Mutating a minibinder against a bacterial peptidyl-prolyl cis-trans isomerase

The target is a bacterial peptidyl-prolyl cis-trans isomerase, with this sequence: MRKAIQAACGVLAVMIGAACAEGEPEVMTTDSGLEYQMLREGDGASPTMNDEVVVHYRGTLTDGSQFDASYDRGEPNTFPVDGVIPGFGEALQLMSVGGHIRVTIPSELAYGEEGAGEVIGPNETLIFEIELLEIIEGG

The starting design is this 69-residue minibinder: QNPSAPGQLYAPFYPYLMGRVPGLDSPEEVRAEVRRILDRFNPNASPELRERLQRSAVDWWERKQAAAQ

Computed backbone of the complex, before any changes:
């Protein structure tokens, strides 16, 4: 049984009210342990690890503290897919252009025991929202 | 809002930036590498953002140098 759907599926099996609960995006878990919700499906190509992408994104710790946001800088950022933390790169490859994803990235797919700088400590789980705006194919 | 507020600038990309500096020989080389990367990937980054990333990379590089001793 899928975690996010279990309660909604139970309600749906019983009454029409379960259909209203089904309005929330399903939380999916990949084999790597990445958790995600596709908040908005894109239409078109998905990036590969050879691509560069143009994104808007926001990152928070599990306590809600924001550590980074392209939105606050007023313009999107370009990243190579193979140069970002592994969980972010995996999330990008799940998306299509125009999509919007929320991902929960366990520390093993992020910064691990080292952390990053002063704000991201050891063994931190990160939560990102990512909007994929453009794919710049490798080369 | 303050785009230069404390935090982890370019957090998704930080490993790429920091993966390129460990073999460099000076803070000046670290700064030049960060500028080259930014010019390629985010050429419109503000002067303030560019300086903050360069300082962050030098600080990280210095910690790595100290740990290797």
């Amino acid at each position: 049984m899928r975690k996010a759907i279990q309660a909604a599926c139970g309600v749906l099996a019983v009454m029409i009210g379960a259909a209203c609960a089904e309005g929330e995006p399903e939380v999916m878990t990949t084999d790597s342990g990445l958790e995600y919700q596709m908040l908005r499906e894109g239409d078109g190509a998905s990036p590969t690890m050879n691509d560069e992408v143009v994104v808007h994104y926001r990152g928070t710790l599990t306590d809600g503290s924001q550590f980074d946001a392209s939105y606050d800088r007023g313009e999107p950022n370009t990243f190579p897919v193979d140069g970002v933390i592994p969980g972010f790169g995996e999330a990008l490859q799940l998306m299509s252009v125009g999509g919007h994803i929320r991902v929960t990235i366990p520390s093993e797919l992020a910064y691990g025991e080292e952390g990053a700088g002063e704000v991201i400590g050891p063994n931190e789980t990160l939560i990102f929202e990512i909007e994929l705006l453009e794919i710049i194919e490798g080369g | 809002q303050n785009p230069s507020a404390p935090g982890q600038l370019y957090a998704p990309f930080y490993p790429y930036l920091m993966g390129r500096v460990p073999g460099l020989d000076s803070p000046e080389e670290v700064r030049a590498e960060v500028r080259r990367i930014l010019d390629r990937f985010n050429p419109n980054a503000s002067p303030e953002l560019r300086e903050r990333l360069q300082r962050s990379a030098v600080d990280w590089w210095e910690r790595k140098q100290a740990a290797a001793q």

All structures here are computed, and every verdict on binding comes from a prediction about the interface, not from a measurement.

Is F41H harmful or helpful? Harmful, apparently: predicted binding falls. In the starting design, F41 sits in the binder's second helix and rests against the target's E52 and P80. With histidine there, the model cannot place the binder reliably, so there are no new contacts to inspect. Histidine is smaller and more polar than phenylalanine, and may cover the nonpolar proline ring less well. The starting design remains the working design.

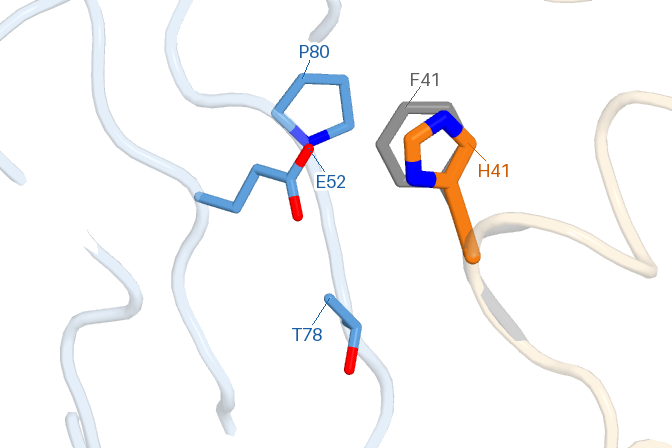
F41H is laid onto the earlier pose near target residues E52, T78 and P80, with the old side chain gray, the new one orange and the target's residues blue. Each close-up shows one of several predicted models, with close polar atoms joined by dashes; a bond that most other predictions lack is treated as absent in the text.

After D59E, how well does this binder bind? Probably about as well as before. Position 59 lies in the binder's third helix, and neither aspartate nor glutamate makes lasting contact with the target. The mutation keeps the negative charge and adds one methylene group away from the interface, which fits the neutral result. It is not carried forward.

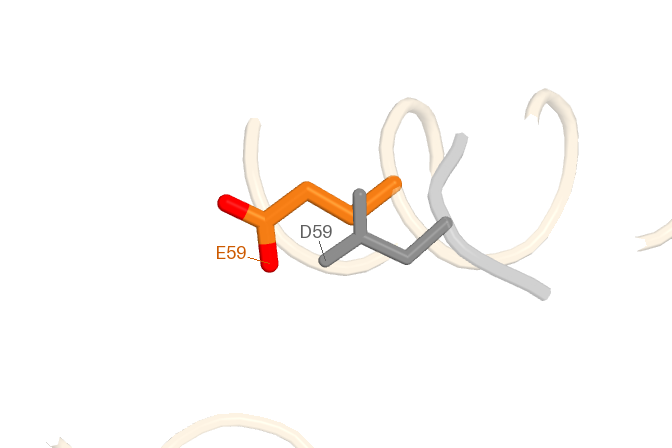
D59E is shown close up, with no target residue near enough to draw.

Should I expect Q8K/N42T to boost binding? No, expect a decline. Both positions lie in binder loops. Q8 forms a backbone-to-backbone hydrogen bond with the target's F67 and leans on I120, while N42 hydrogen-bonds to the target's N77 and the backbone of T78. The double mutant's position on the target is uncertain. Lysine adds a charge beside nonpolar residues, and threonine replaces an amide with a short, branched side chain. Either could be responsible, and neither is kept.

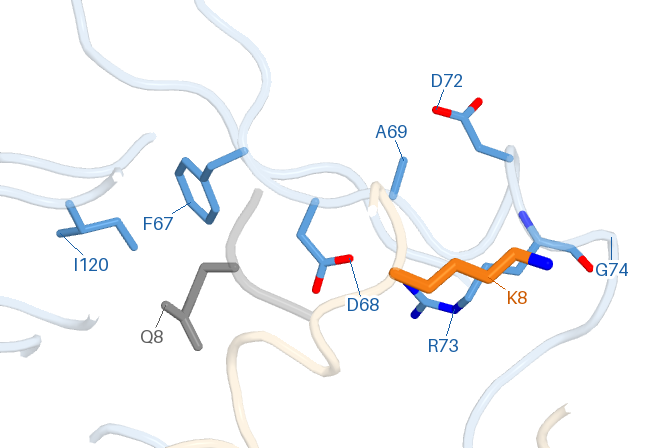
Q8K is laid onto the earlier pose among target residues including F67, D68, R73 and I120.

In the computational model, does G7W/A11K tighten or loosen the complex? It loosens the complex greatly. The binder's loop residue G7 only grazes the target's F67 and V119. A11, in the first helix, nestles against the target's F67 and D68, and its backbone hydrogen-bonds to D68 and Y111. No trustworthy arrangement emerges for the variant. Two very small residues become large ones, so crowding is plausible, although this step cannot say which mutation matters more. The working design is unchanged.

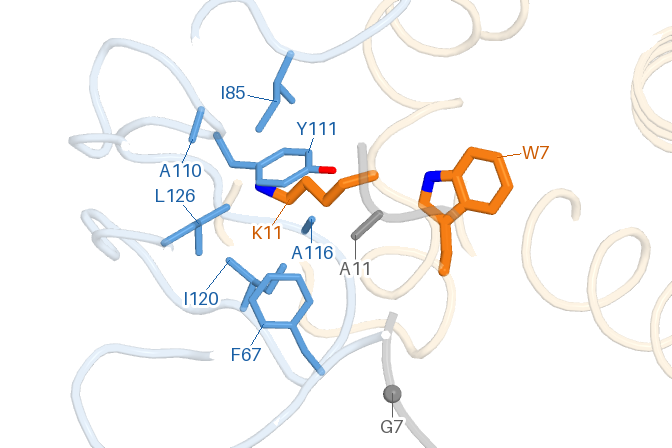
G7W/A11K is laid onto the earlier pose near target residues including F67, I85, Y111 and I120.

Before I order N42Q, does it hurt binding to the target? No, the prediction is that it helps. Glutamine does what asparagine did in this loop, touching the target's N77 and hydrogen-bonding to both N77 and the T78 backbone. Elsewhere, the binder's Y10 loses its hydrogen bond to N77, so the contacts do not explain the gain. Perhaps the longer side chain brings the same amide to the target's strand with less strain. N42Q joins the working design.

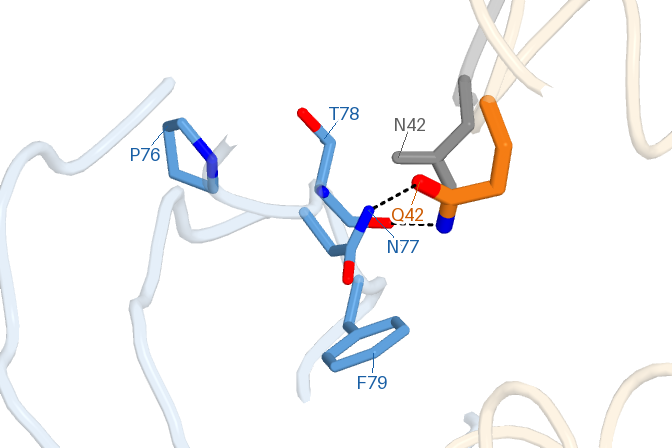
N42Q is shown beside target residues P76, N77, T78 and F79.

Is F41Y helpful or harmful? Harmful, going by the prediction. Tyrosine keeps the ring contacts with the target's E52 and P80, and its hydroxyl adds a hydrogen bond to E52. The binder's L9, Y14 and N44 also gain contacts, with the target's V119, G117 and E75 respectively. However, the binder's Q8 loses its backbone hydrogen bond to F67 and its contact with A116 and I120. The gains may come at the price of unseating that loop. The working design keeps F41 after this step.

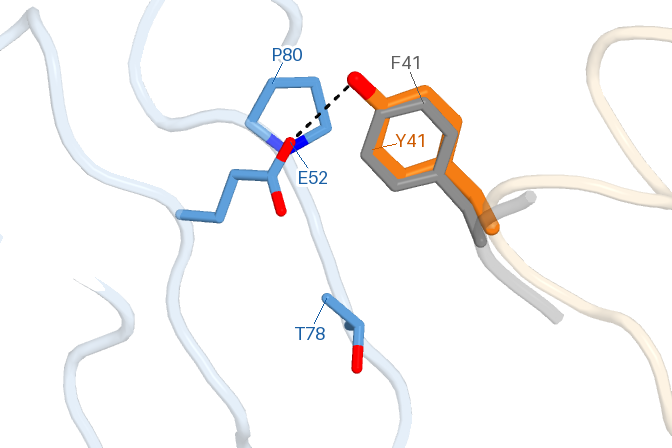
F41Y is shown with target residues E52, T78 and P80.

How well does the binder bind after Q42P? Probably far less well than before. Q42 hydrogen-bonds to the target's N77 and T78 backbone, whereas the proline variant cannot be positioned with any certainty. Proline has no side-chain amide, cannot donate a backbone hydrogen bond and restricts the shape of the loop, and any of these could account for the loss. Q42 stays.

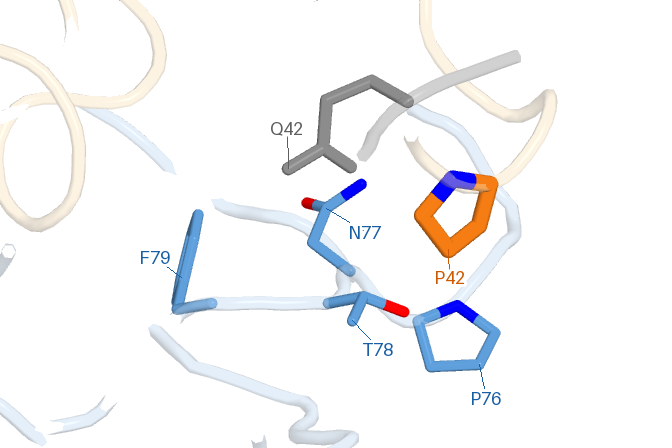
Q42P is laid onto the earlier pose beside target residues P76, N77, T78 and F79.

Should I expect a boost in binding from A11R? No, a decline is likely. Arginine preserves alanine's contacts with the target's F67 and D68 and its backbone hydrogen bonds to D68 and Y111, and also reaches I120. Meanwhile, the binder's Q8 loses touch with the target's A116 and I120, and the binder's P15 trades Y111 for V84. The long side chain seems to displace its neighbors without finding a salt bridge. Together with the earlier variant containing A11K, this suggests that a small residue suits the site. A11 is retained.

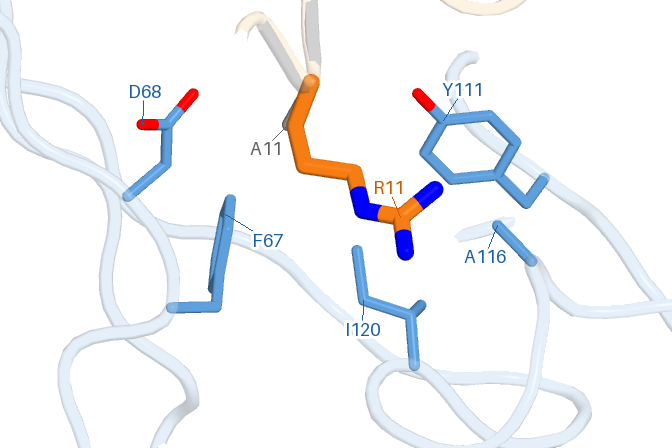
A11R is shown among target residues F67, D68, Y111, A116 and I120.

Does F41Y/N44R tighten or loosen the modelled complex? It loosens it. The binder's loop residue N44 only brushes the target's E75, while arginine lies against it and forms a salt bridge. Y41 again hydrogen-bonds to the target's E52, and the binder's Q8 again loses its hold on F67, A116 and I120. This resembles F41Y alone, so the extra charge pair apparently fails to make up for the disturbed loop. Neither mutation is adopted here.

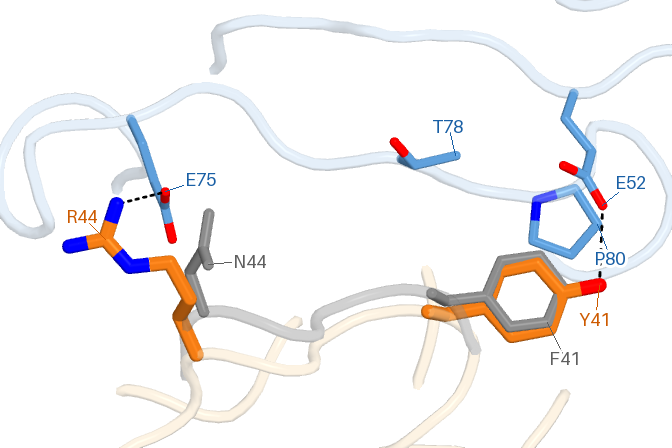
F41Y/N44R is shown with target residues E52, E75, T78 and P80.

Before F13Y/K64F goes on the order sheet, does it hurt binding? Yes, predicted binding suffers badly. F13, in the binder's first helix, presses against the target's F79 and P80, and K64, in the third helix, forms a salt bridge with the target's E114. The model finds no dependable fit for the variant. One mutation brings a hydroxyl to a nonpolar patch and the other removes a positive charge, but this step cannot separate their effects. Both are dropped.

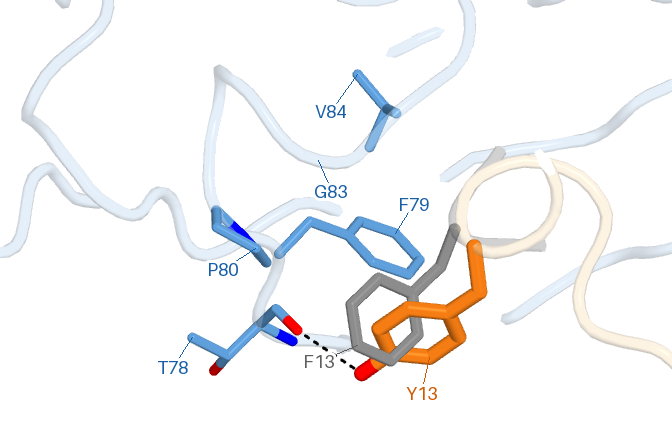
F13Y is shown near target residues T78, F79, P80, G83 and V84.

Is M18R/F41Y harmful or helpful? Very helpful, according to the prediction. M18, in the binder's first helix, has no consistent partner on the target. Arginine there forms a salt bridge with the target's E114 and hydrogen-bonds to the backbone of G115 and A116. Its long, positively charged side chain is well suited to an acidic loop with accessible carbonyls. Y41 hydrogen-bonds to the target's E52 and now touches T78 as well as P80.

The binder's Q8 also gains contact with the target's F67 and hydrogen bonds to the backbone of A116 and I120, although the binder's Y10 slips off F79. Since F41Y alone lowers predicted binding in the same working design, adding M18R is what makes the difference, perhaps by steadying the target loop beside Q8. M18R is not tested alone, so whether tyrosine helps alongside it is unknown. Both mutations enter the working design.

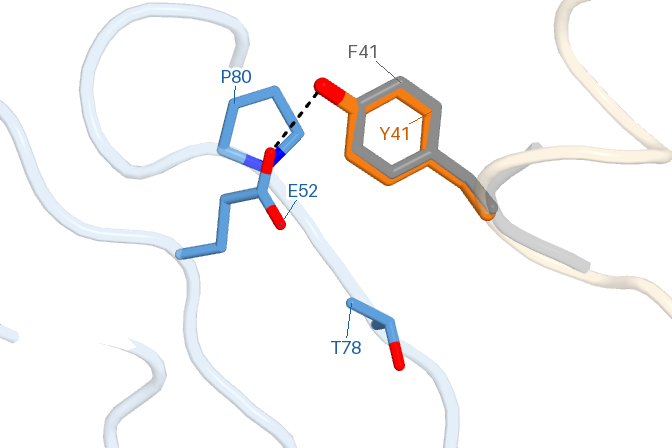
The F41Y mutation of this pair is shown with target residues E52, T78 and P80.

After A45K, how well does this binder bind? Probably less well than before. A45, in a binder loop, makes only glancing contact with the target's E75. Lysine forms a salt bridge with that glutamate, but the binder's N44 loses the hydrogen bond it makes to E75 in the working design. The two neighbors may compete for one partner, and a salt bridge exposed to water is often worth little. A45 stays.

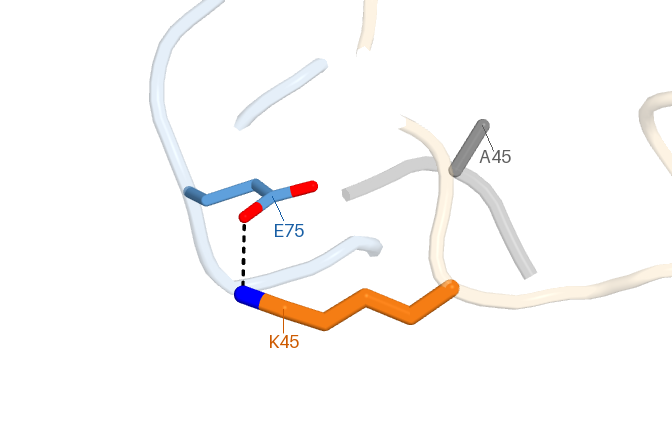
A45K is shown with the target's E75.

Should I expect F13I/Y14E to improve binding? No, expect a steep decline. In the binder's first helix, F13 covers the target's F79 and P80, while Y14 lies against Y111 and A116 and hydrogen-bonds to Y111 through its backbone. Where the variant sits is unclear. Both aromatic rings are gone, and the new glutamate may be repelled by the target's acidic loop around E114. The loss cannot be assigned to either mutation, and the working design keeps both rings.

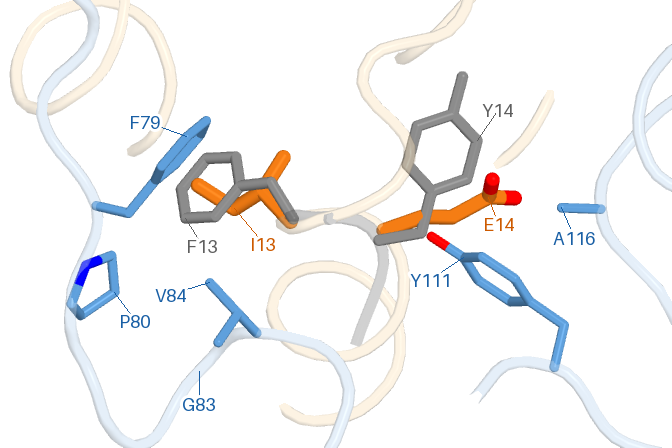
F13I/Y14E is shown with target residues including F79, P80, Y111 and A116.

In the model, does F13Y alone tighten or loosen the complex? It loosens the complex sharply. The contact of F13 with the target's F79 and P80 gives way to an unreliable placement of the whole binder. The only difference is a hydroxyl, which suggests that this site lacks either the room or a hydrogen-bonding partner for it. F13Y could therefore be enough to explain the earlier F13Y/K64F result, leaving the effect of K64F unknown. F13 is retained.

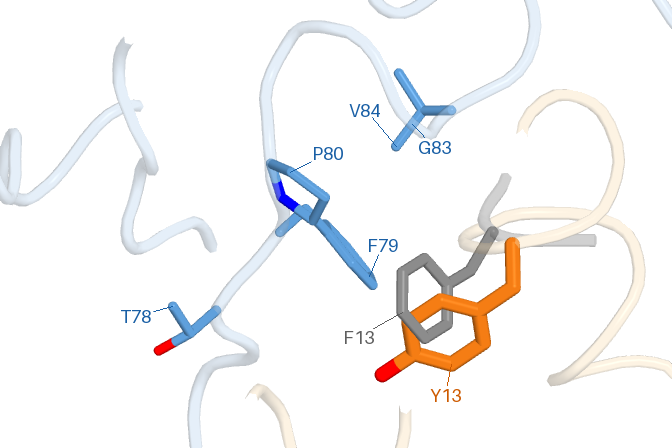
F13Y is shown among target residues T78, F79, P80, G83 and V84.

Before I order Q1D, will it hurt binding? No, it is predicted to be essentially neutral. Neither glutamine nor aspartate at the binder's N-terminus stays in touch with the target. The binder's R18 gains some contact with the target's A116, without changing the outcome. As with D59E, a mutation away from the interface makes little difference, and it is not kept.

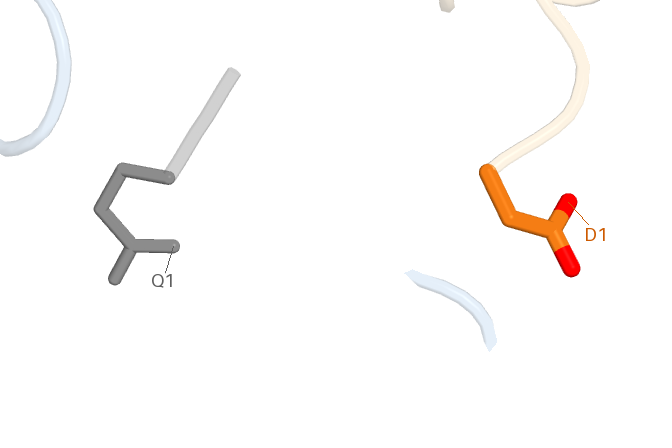
Q1D is shown with the old binder laid onto the new pose and no target residue near enough to draw.

Is F13A/Y41A harmful or helpful? Very harmful, the model suggests. The binder's F13 and Y41 both touch the target's P80, with F13 also meeting F79, and Y41 meeting T78 and hydrogen-bonding to E52. With two alanines, no convincing complex is found. A methyl group cannot cover the surface that a ring does, so this patch is probably left bare, although the share of each mutation is unknown. The working design stands.

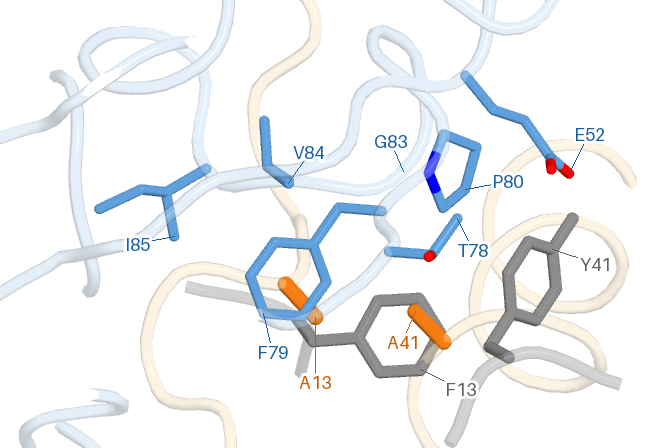
F13A/Y41A is shown with target residues including E52, T78, F79 and P80.

The best design overall carries M18R/F41Y/N42Q. It has a confidently modelled interface and is predicted to bind far better than the starting design.

Its sequence is: QNPSAPGQLYAPFYPYLRGRVPGLDSPEEVRAEVRRILDRYQPNASPELRERLQRSAVDWWERKQAAAQ

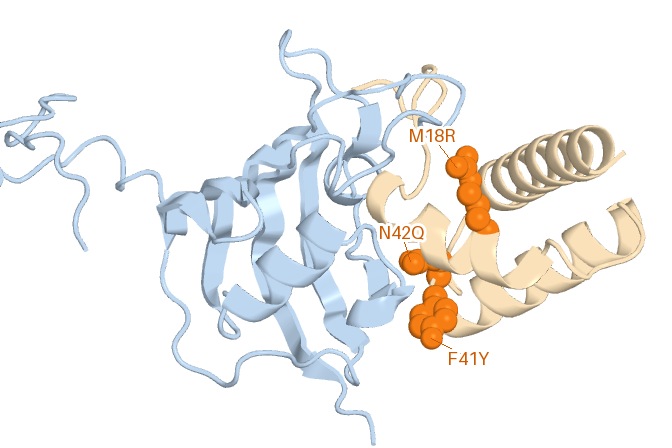
The whole final complex is shown with the target pale blue, the binder pale orange and the side chains that differ from the start as orange spheres.

For this target, the predictions favor an interface built on the binder's first helix and the loop before it. The binder's P12 sits among the target's Y57, F79, V84, F88 and F128, while the binder's Y10, P15 and Y16 add nearby contacts, though none of these four positions is tested by mutation. The model prefers a small residue at binder position 11 and phenylalanine at 13, with Y14 against the target's Y111 and Q8 seated against F67, A116 and I120.

Around that core, the predictions favor arginine at binder position 18, which joins K64 in pairing with the target's E114, and glutamine at 42 for the target's N77 and T78. Position 41 appears to need a large aromatic ring over the target's P80, with tyrosine supported only in the company of R18. The predictions argue against a hydroxyl at 13, a long side chain at 11, histidine at 41 and proline at 42. They also show no benefit from aiming positive charges at the target's E75, and they disfavor new contacts that come at the expense of those made by the binder's Q8.